# Shaping a nanobody against a bacterial EIIB domain

The target is a PTS EIIB type-4 domain-containing protein from Bacillota, possibly just one domain of the full protein.

Target sequence: MSLNLVRVDDRLIHGQVLLMWTKVRQGDAIILLVDDELANDPFLKEVFINAGNGLGKKVYIFTVEQAIEKVPKAISGKKKYYLISKKIEQLYLLKKKGVDFGKEIIFGTASKAEGTEKVYNNVYLSPNDMKYCEYLNAQGIDIQFKLIPDEKGLTFKEVQSNYKGG

Starting nanobody: QVQLVESGGGLVQAGGSLRLSCAASGLTFSLGVMGWFRQAPGKEREFVAAINLKGSPVYADSVKGRFTISRDNSKNTQYLQMNSLKPEDTAVYYCAAVPARLGLYGRGDLYWGQGTQVTVSS

Co-folded model of the target and the binder:
Amino acid sequence: MSLNLVRVDDRLIHGQVLLMWTKVRQGDAIILLVDDELANDPFLKEVFINAGNGLGKKVYIFTVEQAIEKVPKAISGKKKYYLISKKIEQLYLLKKKGVDFGKEIIFGTASKAEGTEKVYNNVYLSPNDMKYCEYLNAQGIDIQFKLIPDEKGLTFKEVQSNYKGG
Amino acid sequence: QVQLVESGGGLVQAGGSLRLSCAASGLTFSLGVMGWFRQAPGKEREFVAAINLKGSPVYADSVKGRFTISRDNSKNTQYLQMNSLKPEDTAVYYCAAVPARLGLYGRGDLYWGQGTQVTVSS
Repeated sequence: MSLNLVRVDDRLIHGQVLLMWTKVRQGDAIILLVDDELANDPFLKEVFINAGNGLGKKVYIFTVEQAIEKVPKAISGKKKYYLISKKIEQLYLLKKKGVDFGKEIIFGTASKAEGTEKVYNNVYLSPNDMKYCEYLNAQGIDIQFKLIPDEKGLTFKEVQSNYKGG
Repeated sequence: QVQLVESGGGLVQAGGSLRLSCAASGLTFSLGVMGWFRQAPGKEREFVAAINLKGSPVYADSVKGRFTISRDNSKNTQYLQMNSLKPEDTAVYYCAAVPARLGLYGRGDLYWGQGTQVTVSS
């Protein structure tokens, strides 16, 4: 599989964290999965392209609609990619559309918002987020909640058993 | 504390030119991408131009060919040369910058200037 890291991070390129992941997972380029607002924001796109260049990696920025075509094409080639989504919902939507992005998701961050519950350090999930995780897990995808490679983290089953809003 | 201060705005006739400057002070870190936005009365703030550390620019379609962004990293200053000005360019112009380091969520992580008025008379 040409995707060596599939990660949810609401900061997208969280520099020192992603640098740590580059030491344990080979990646030639980064695919960012974003909403329409960011995809249409030339200033923020330059910010993330510049951040990737600082790690020696080219950055591609797609909406879910674009990624349905672009991700399968990217992973059929020789390059190794990181796929980083802003939200778990975006990976859920890709899977619903039949995109194969492998069997592992590293859930790094999701910011606190109304109706969310803290499930791990820097990770707050809504009931809808839990449904997206449940669907993906049922498809055989292992969801690991951890920020950096060396931490133990939590499995989705552990998160699910402790989630009170669901 | 980081401050971005714009200068060079004013009143100019259509077809004229202005050069805006934005100087950053109070920095304990290097600046990454720098840029300009503008806001006309009753409209939302819109993107004008950006420039990365290597000096590569990006422009809004409405200003391509007329505006040029540049930066002087030794002075932590960016410039916007505005040529062939039109009445539609009338707005408050805001400079923006981000740190070179990472961890951004969106526009809320940007440093902003206070704005400088540009008025283009017909």

The site centers on a helical stretch of the target that presents F43, E46, V47 and N50. Nearby lie its loop residues D41, R11 and I13, and G15 on another helix. Numbering runs sequentially along each chain, without an antibody scheme.

Every structure and outcome here comes from a computer prediction, and none has been confirmed by experiment. Each round mutates the baseline, meaning the best design so far.

## The helix face and the CDR loops

Do N52->R, R101->G, R107->Y and L110->R undermine what the starting nanobody does well? No, they build on it: predicted binding improves, and all four enter the baseline.

In CDR2, N52 only grazes the target, whereas the longer, positive R52 lies against E46, I49 and N50 and forms a salt bridge with E46. In CDR3, Y107 trades the arginine's salt bridge to target D41 for a hydrogen bond, R110 still rests on target F43, and position 101 stays out of steady contact. The binder's L102 also gains a backbone hydrogen bond to G15. The mutations arrive together, so they share the credit.

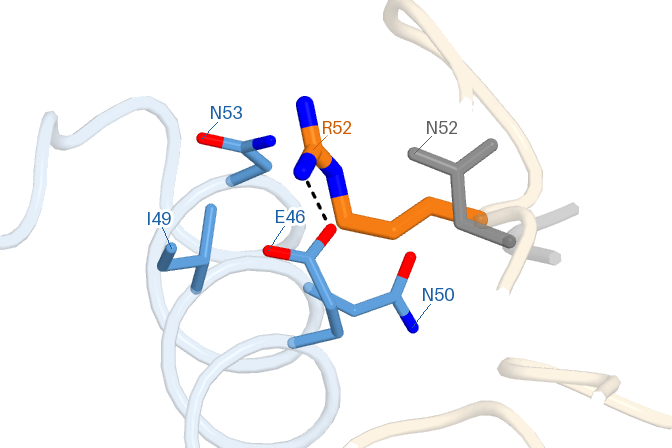
N52->R beside target E46, I49, N50 and N53, with the old side chain gray, the new one orange and target residues blue. Only one of the repeated predictions is pictured each time, with dashes for its possible hydrogen bonds; the description keeps to bonds found in a majority of the models.

Do G35->N, L53->F, L102->D and Y107->F send predicted binding up, down or nowhere? Far down, with no reliable pose for the complex.

D102 brings a charge where leucine met target G15, L19 and L55, and F107 lacks a hydroxyl for hydrogen bonding to D41. The binder's positions 35 and 53, which only brushed F43 and N50, both grow. Any of these could contribute.

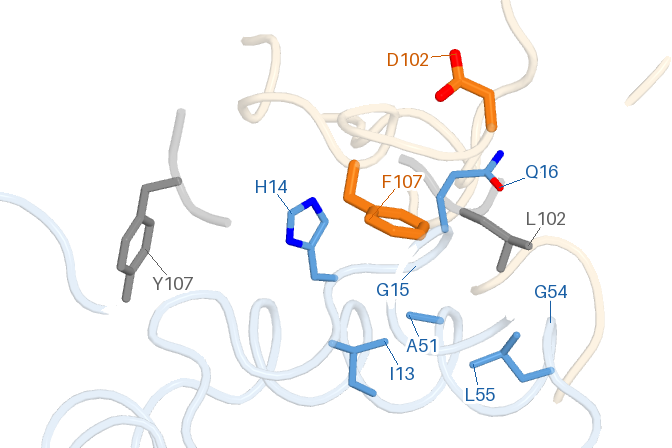
Y107->F and L102->D laid onto the earlier pose, with target residues including I13, G15, Q16 and L55.

If you were ordering a variant, would V33->I, R52->N, V58->S and R110->L look better or worse than the baseline? Much worse in the prediction, which cannot place it with confidence.

The binder's V33 sits among target F43, E46, V47 and N50, where isoleucine may be too large. N52 gives up the charge that pairs with E46, S58 offers that residue less surface, and L110 restores the starting side chain by F43. The blame can't be divided.

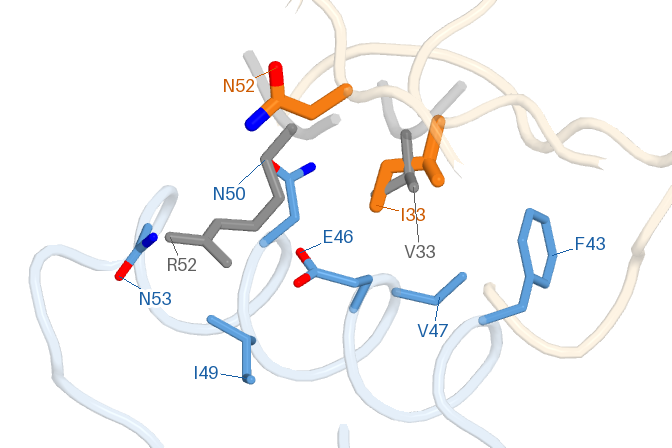
V33->I and R52->N with target F43, E46, V47, I49, N50 and N53.

## Around the target's F43

Do Y107->A and R110->I weaken the modelled interface? No, it keeps pace, and the baseline stays unchanged.

Alanine loses the tyrosine's contacts with target D41 and L44, which suggests they matter little here. I110 leans on F43 just as arginine and leucine do, so that contact seems to need no particular charge.

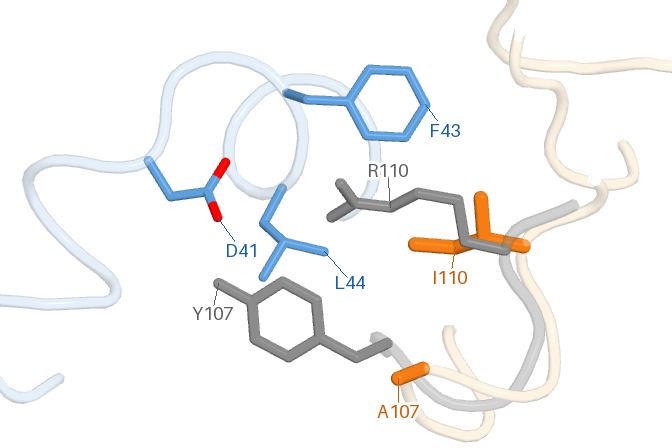
R110->I and Y107->A beside target D41, F43 and L44.

Up, down or flat: what does V98->I do to predicted binding? Down.

Both side chains at this CDR3 position touch target F43 and V47, so the contacts alone don't explain the drop. Perhaps valine already fills the space and an extra carbon crowds it.

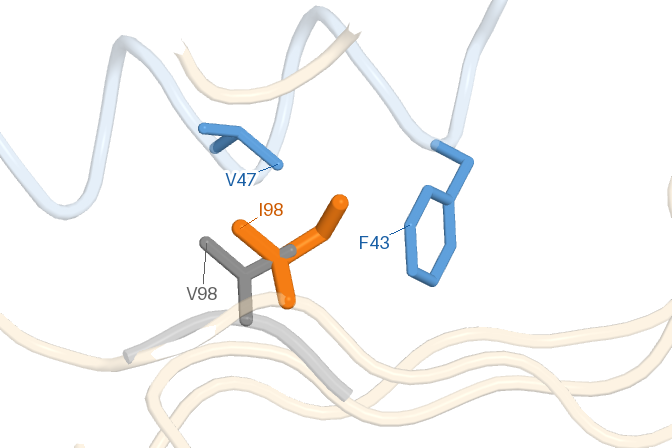
V98->I against target F43 and V47.

## The CDR3 loop and the helix face

Is a variant with R52->N and L102->P a better or worse candidate to order? Worse; predicted binding drops.

N52 loses the salt bridge and the packing along the target helix, merely skimming N50. P102 still meets target G15, but loses leucine's contacts with L19 and L55 and the backbone hydrogen bonds to G15 and Q16. The binder's R110 picks up L44. This round can't separate the two mutations.

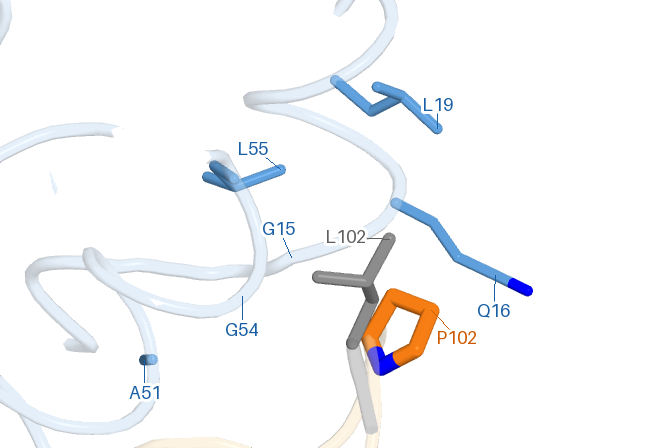
L102->P with target G15, Q16, L19, A51, G54 and L55.

Does G35->D undercut the baseline's predicted fit? Yes, severely, and no dependable pose emerges.

The binder's G35 lies just within reach of target F43. Having no side chain, it probably leaves room for the ring, while aspartate would push bulk and charge into a greasy pocket.

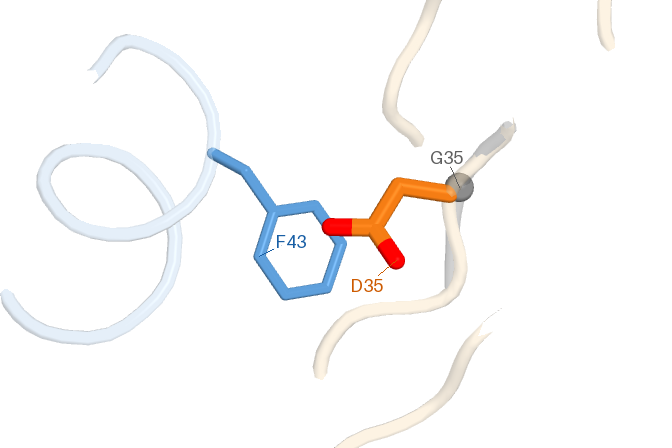
G35->D laid onto the earlier pose beside target F43.

Which way does predicted binding move with R52->N, L102->G, Y107->E and R110->L? Sharply down.

N52 again lets go of target E46. G102 gives up leucine's packing and hydrogen bonds, only brushing V47 and A51. E107 finds no steady partner, perhaps repelled by target D41, while L110 keeps touching F43. Several contacts go at once, so no single cause stands out.

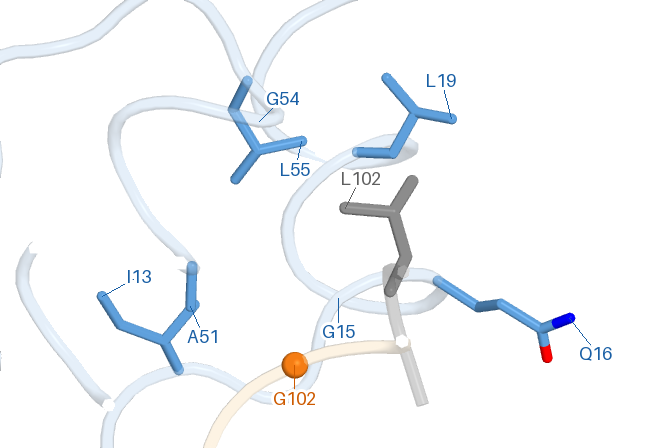
L102->G with target residues including I13, G15, Q16, L19 and A51.

## CDR2 and the target's E46

Would R52->L be a better or worse order than the baseline? Far worse, by the prediction.

Leucine still lies against target E46 and N50, but it misses I49 and cannot form a salt bridge. This mutation comes alone, making it good evidence that arginine's charge and reach matter. That fits the poor showing of each variant that returns to asparagine.

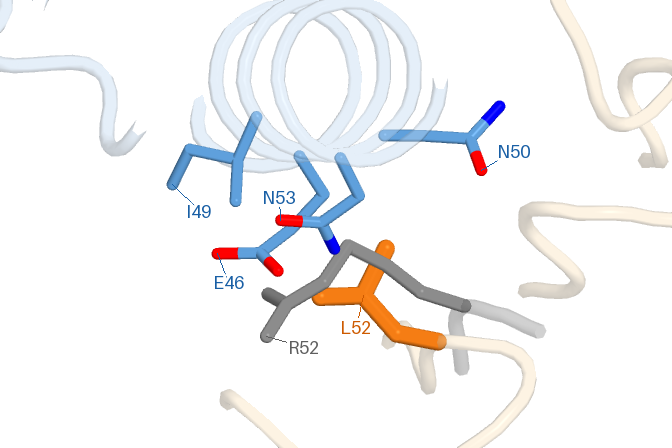
R52->L beside target E46, I49, N50 and N53.

Does the binder's A50->G erode what the baseline has? Yes, predicted binding falls.

Alanine's methyl group touches target F43 and E46, and glycine holds neither. The binder's Y107 gains a contact with F48, but the likely gap beside F43 appears to matter more.

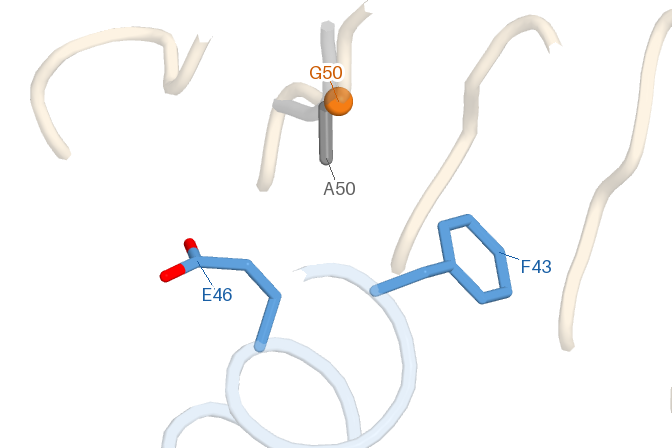
The binder's A50->G next to target F43 and E46.

## CDR3 and the F43 pocket

Up, down or flat for A100->G with G103->N? Up in the prediction, and both mutations join the baseline.

G100 comes lightly against target N50, where alanine had no steady contact, and N103 loses glycine's faint touch on I13 and G15. The binder's L102 even gives up its hydrogen bond to G15 and its packing on L55. These contacts don't explain the gain, though moving a glycine may let the loop take a more comfortable shape.

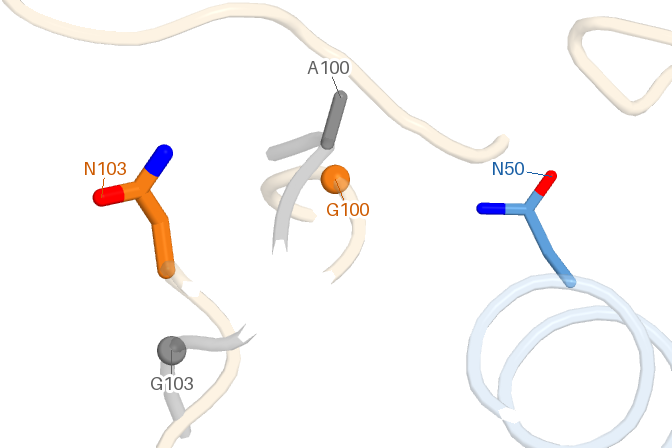
G103->N and A100->G with target N50.

Is V33->Q a better or worse prospect for ordering? Much worse; modelled binding drops steeply.

Glutamine adds a hydrogen bond to the backbone of target F43 but stops packing on N50. Meanwhile the binder's R52 leaves E46 and I49, salt bridge included, and hydrogen bonds to N50. The longer side chain seems to displace a valuable neighbor, a cost the new bonds don't repay.

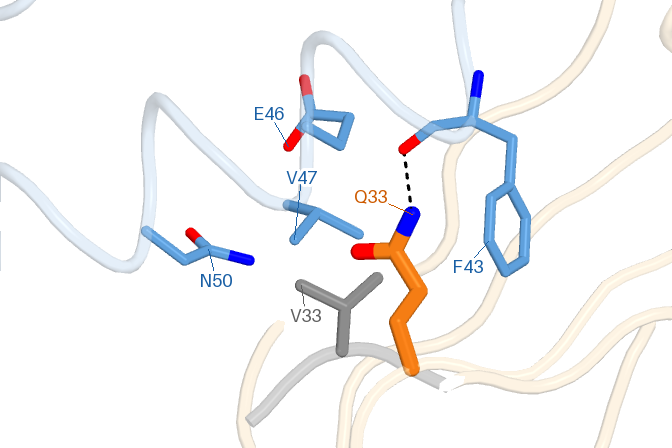
V33->Q among target F43, E46, V47 and N50.

Does L102->P, this time alone, undermine the baseline? No, it builds on it: predicted binding improves, and the proline is kept.

Leucine was touching target G15, Q16 and L19, while proline has no steady contact. Instead, the binder's Y105 settles on G15 and L19, and Y107 gains a backbone hydrogen bond to R11. Its L104 leaves V47, and Y107 leaves L44.

Proline restricts the backbone and may steer the loop into this arrangement. Its earlier loss came with R52->N and before the changes at 100 and 103, so context probably matters.

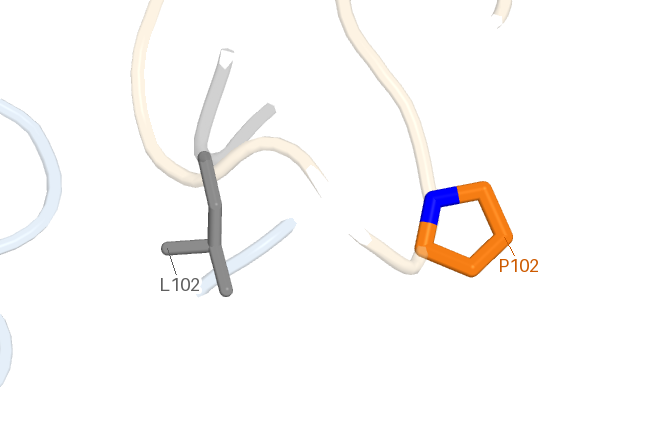
L102->P with the old binder laid onto the new pose, and no target residue close enough to draw.

Does G35->R move predicted binding up or down, or leave it flat? Far down, with no credible pose.

Arginine is large and charged, and glycine already grazes target F43. Asparagine, aspartate and arginine here all accompany a lost pose, the latter two as lone mutations. Since opposite charges fare alike, lack of room or dislike of polar groups is the likely reason.

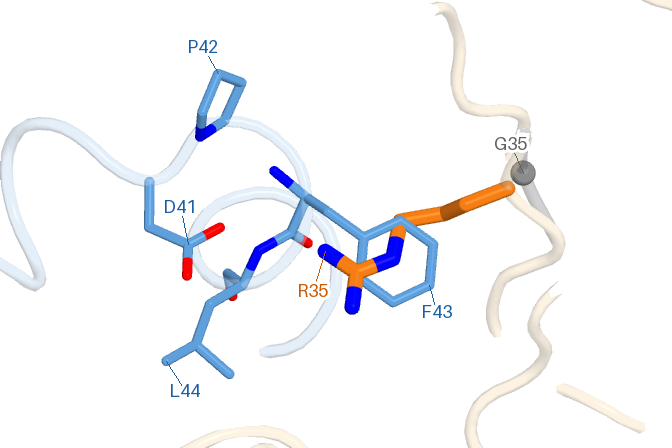
G35->R laid onto the earlier pose near target D41, P42, F43 and L44.

Would you expect better or worse binding from an order carrying G32->D, V33->G, V58->I and Y105->F? Far worse, says the prediction, which finds no trustworthy pose.

G33 strips away valine's packing at the center of the target helix. D32 adds charge near target N50, I58 adds bulk beside E46, and F105 removes the hydroxyl from a ring resting on G15, L19 and L55. Losing V33 is a plausible cause, but it isn't isolated.

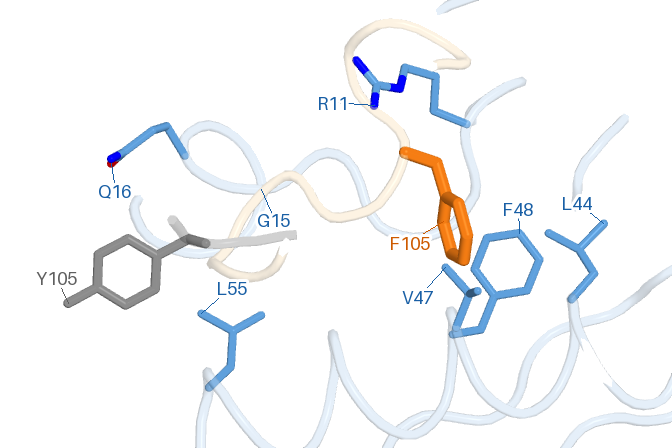
Y105->F laid onto the earlier pose, with target residues including R11, G15, Q16 and L55.

## The whole interface

The best design carries N52->R, A100->G, R101->G, L102->P, G103->N, R107->Y and L110->R. Its interface is confidently modelled, and it is predicted to bind far better than the starting nanobody.

Final sequence: QVQLVESGGGLVQAGGSLRLSCAASGLTFSLGVMGWFRQAPGKEREFVAAIRLKGSPVYADSVKGRFTISRDNSKNTQYLQMNSLKPEDTAVYYCAAVPGGPNLYGYGDRYWGQGTQVTVSS

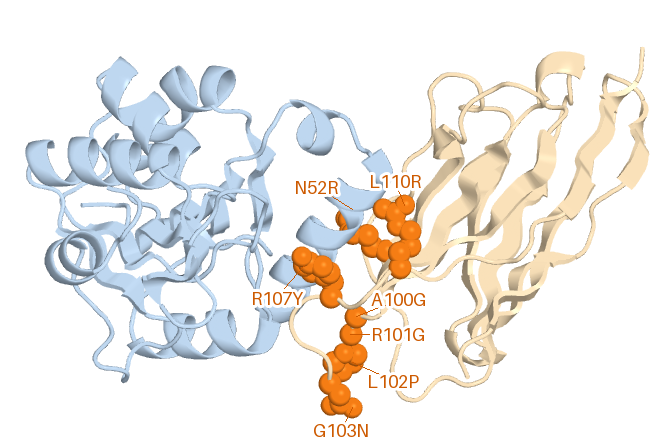
The final complex, with the target pale blue, the binder pale orange and side chains that differ from the start as orange spheres.

The predictions favor a snug, mostly nonpolar pocket for the target's F43, built from the binder's V33, F37, F47, A50, A96 and V98. They prefer valine at 33 and 98, alanine at 50 and glycine at 35, while 110 appears more tolerant. Beside that pocket, they favor a long, positive side chain at binder position 52 to pair with target E46 and lie along I49 and N50.

In CDR3, they favor a loop with P102 that lays Y105 on target G15, L19 and L55, and Y107 on R11, V47 and F48. What they discourage is bulk or charge at 35, a long polar residue at 33, enlarging V98, trimming A50 and giving up R52.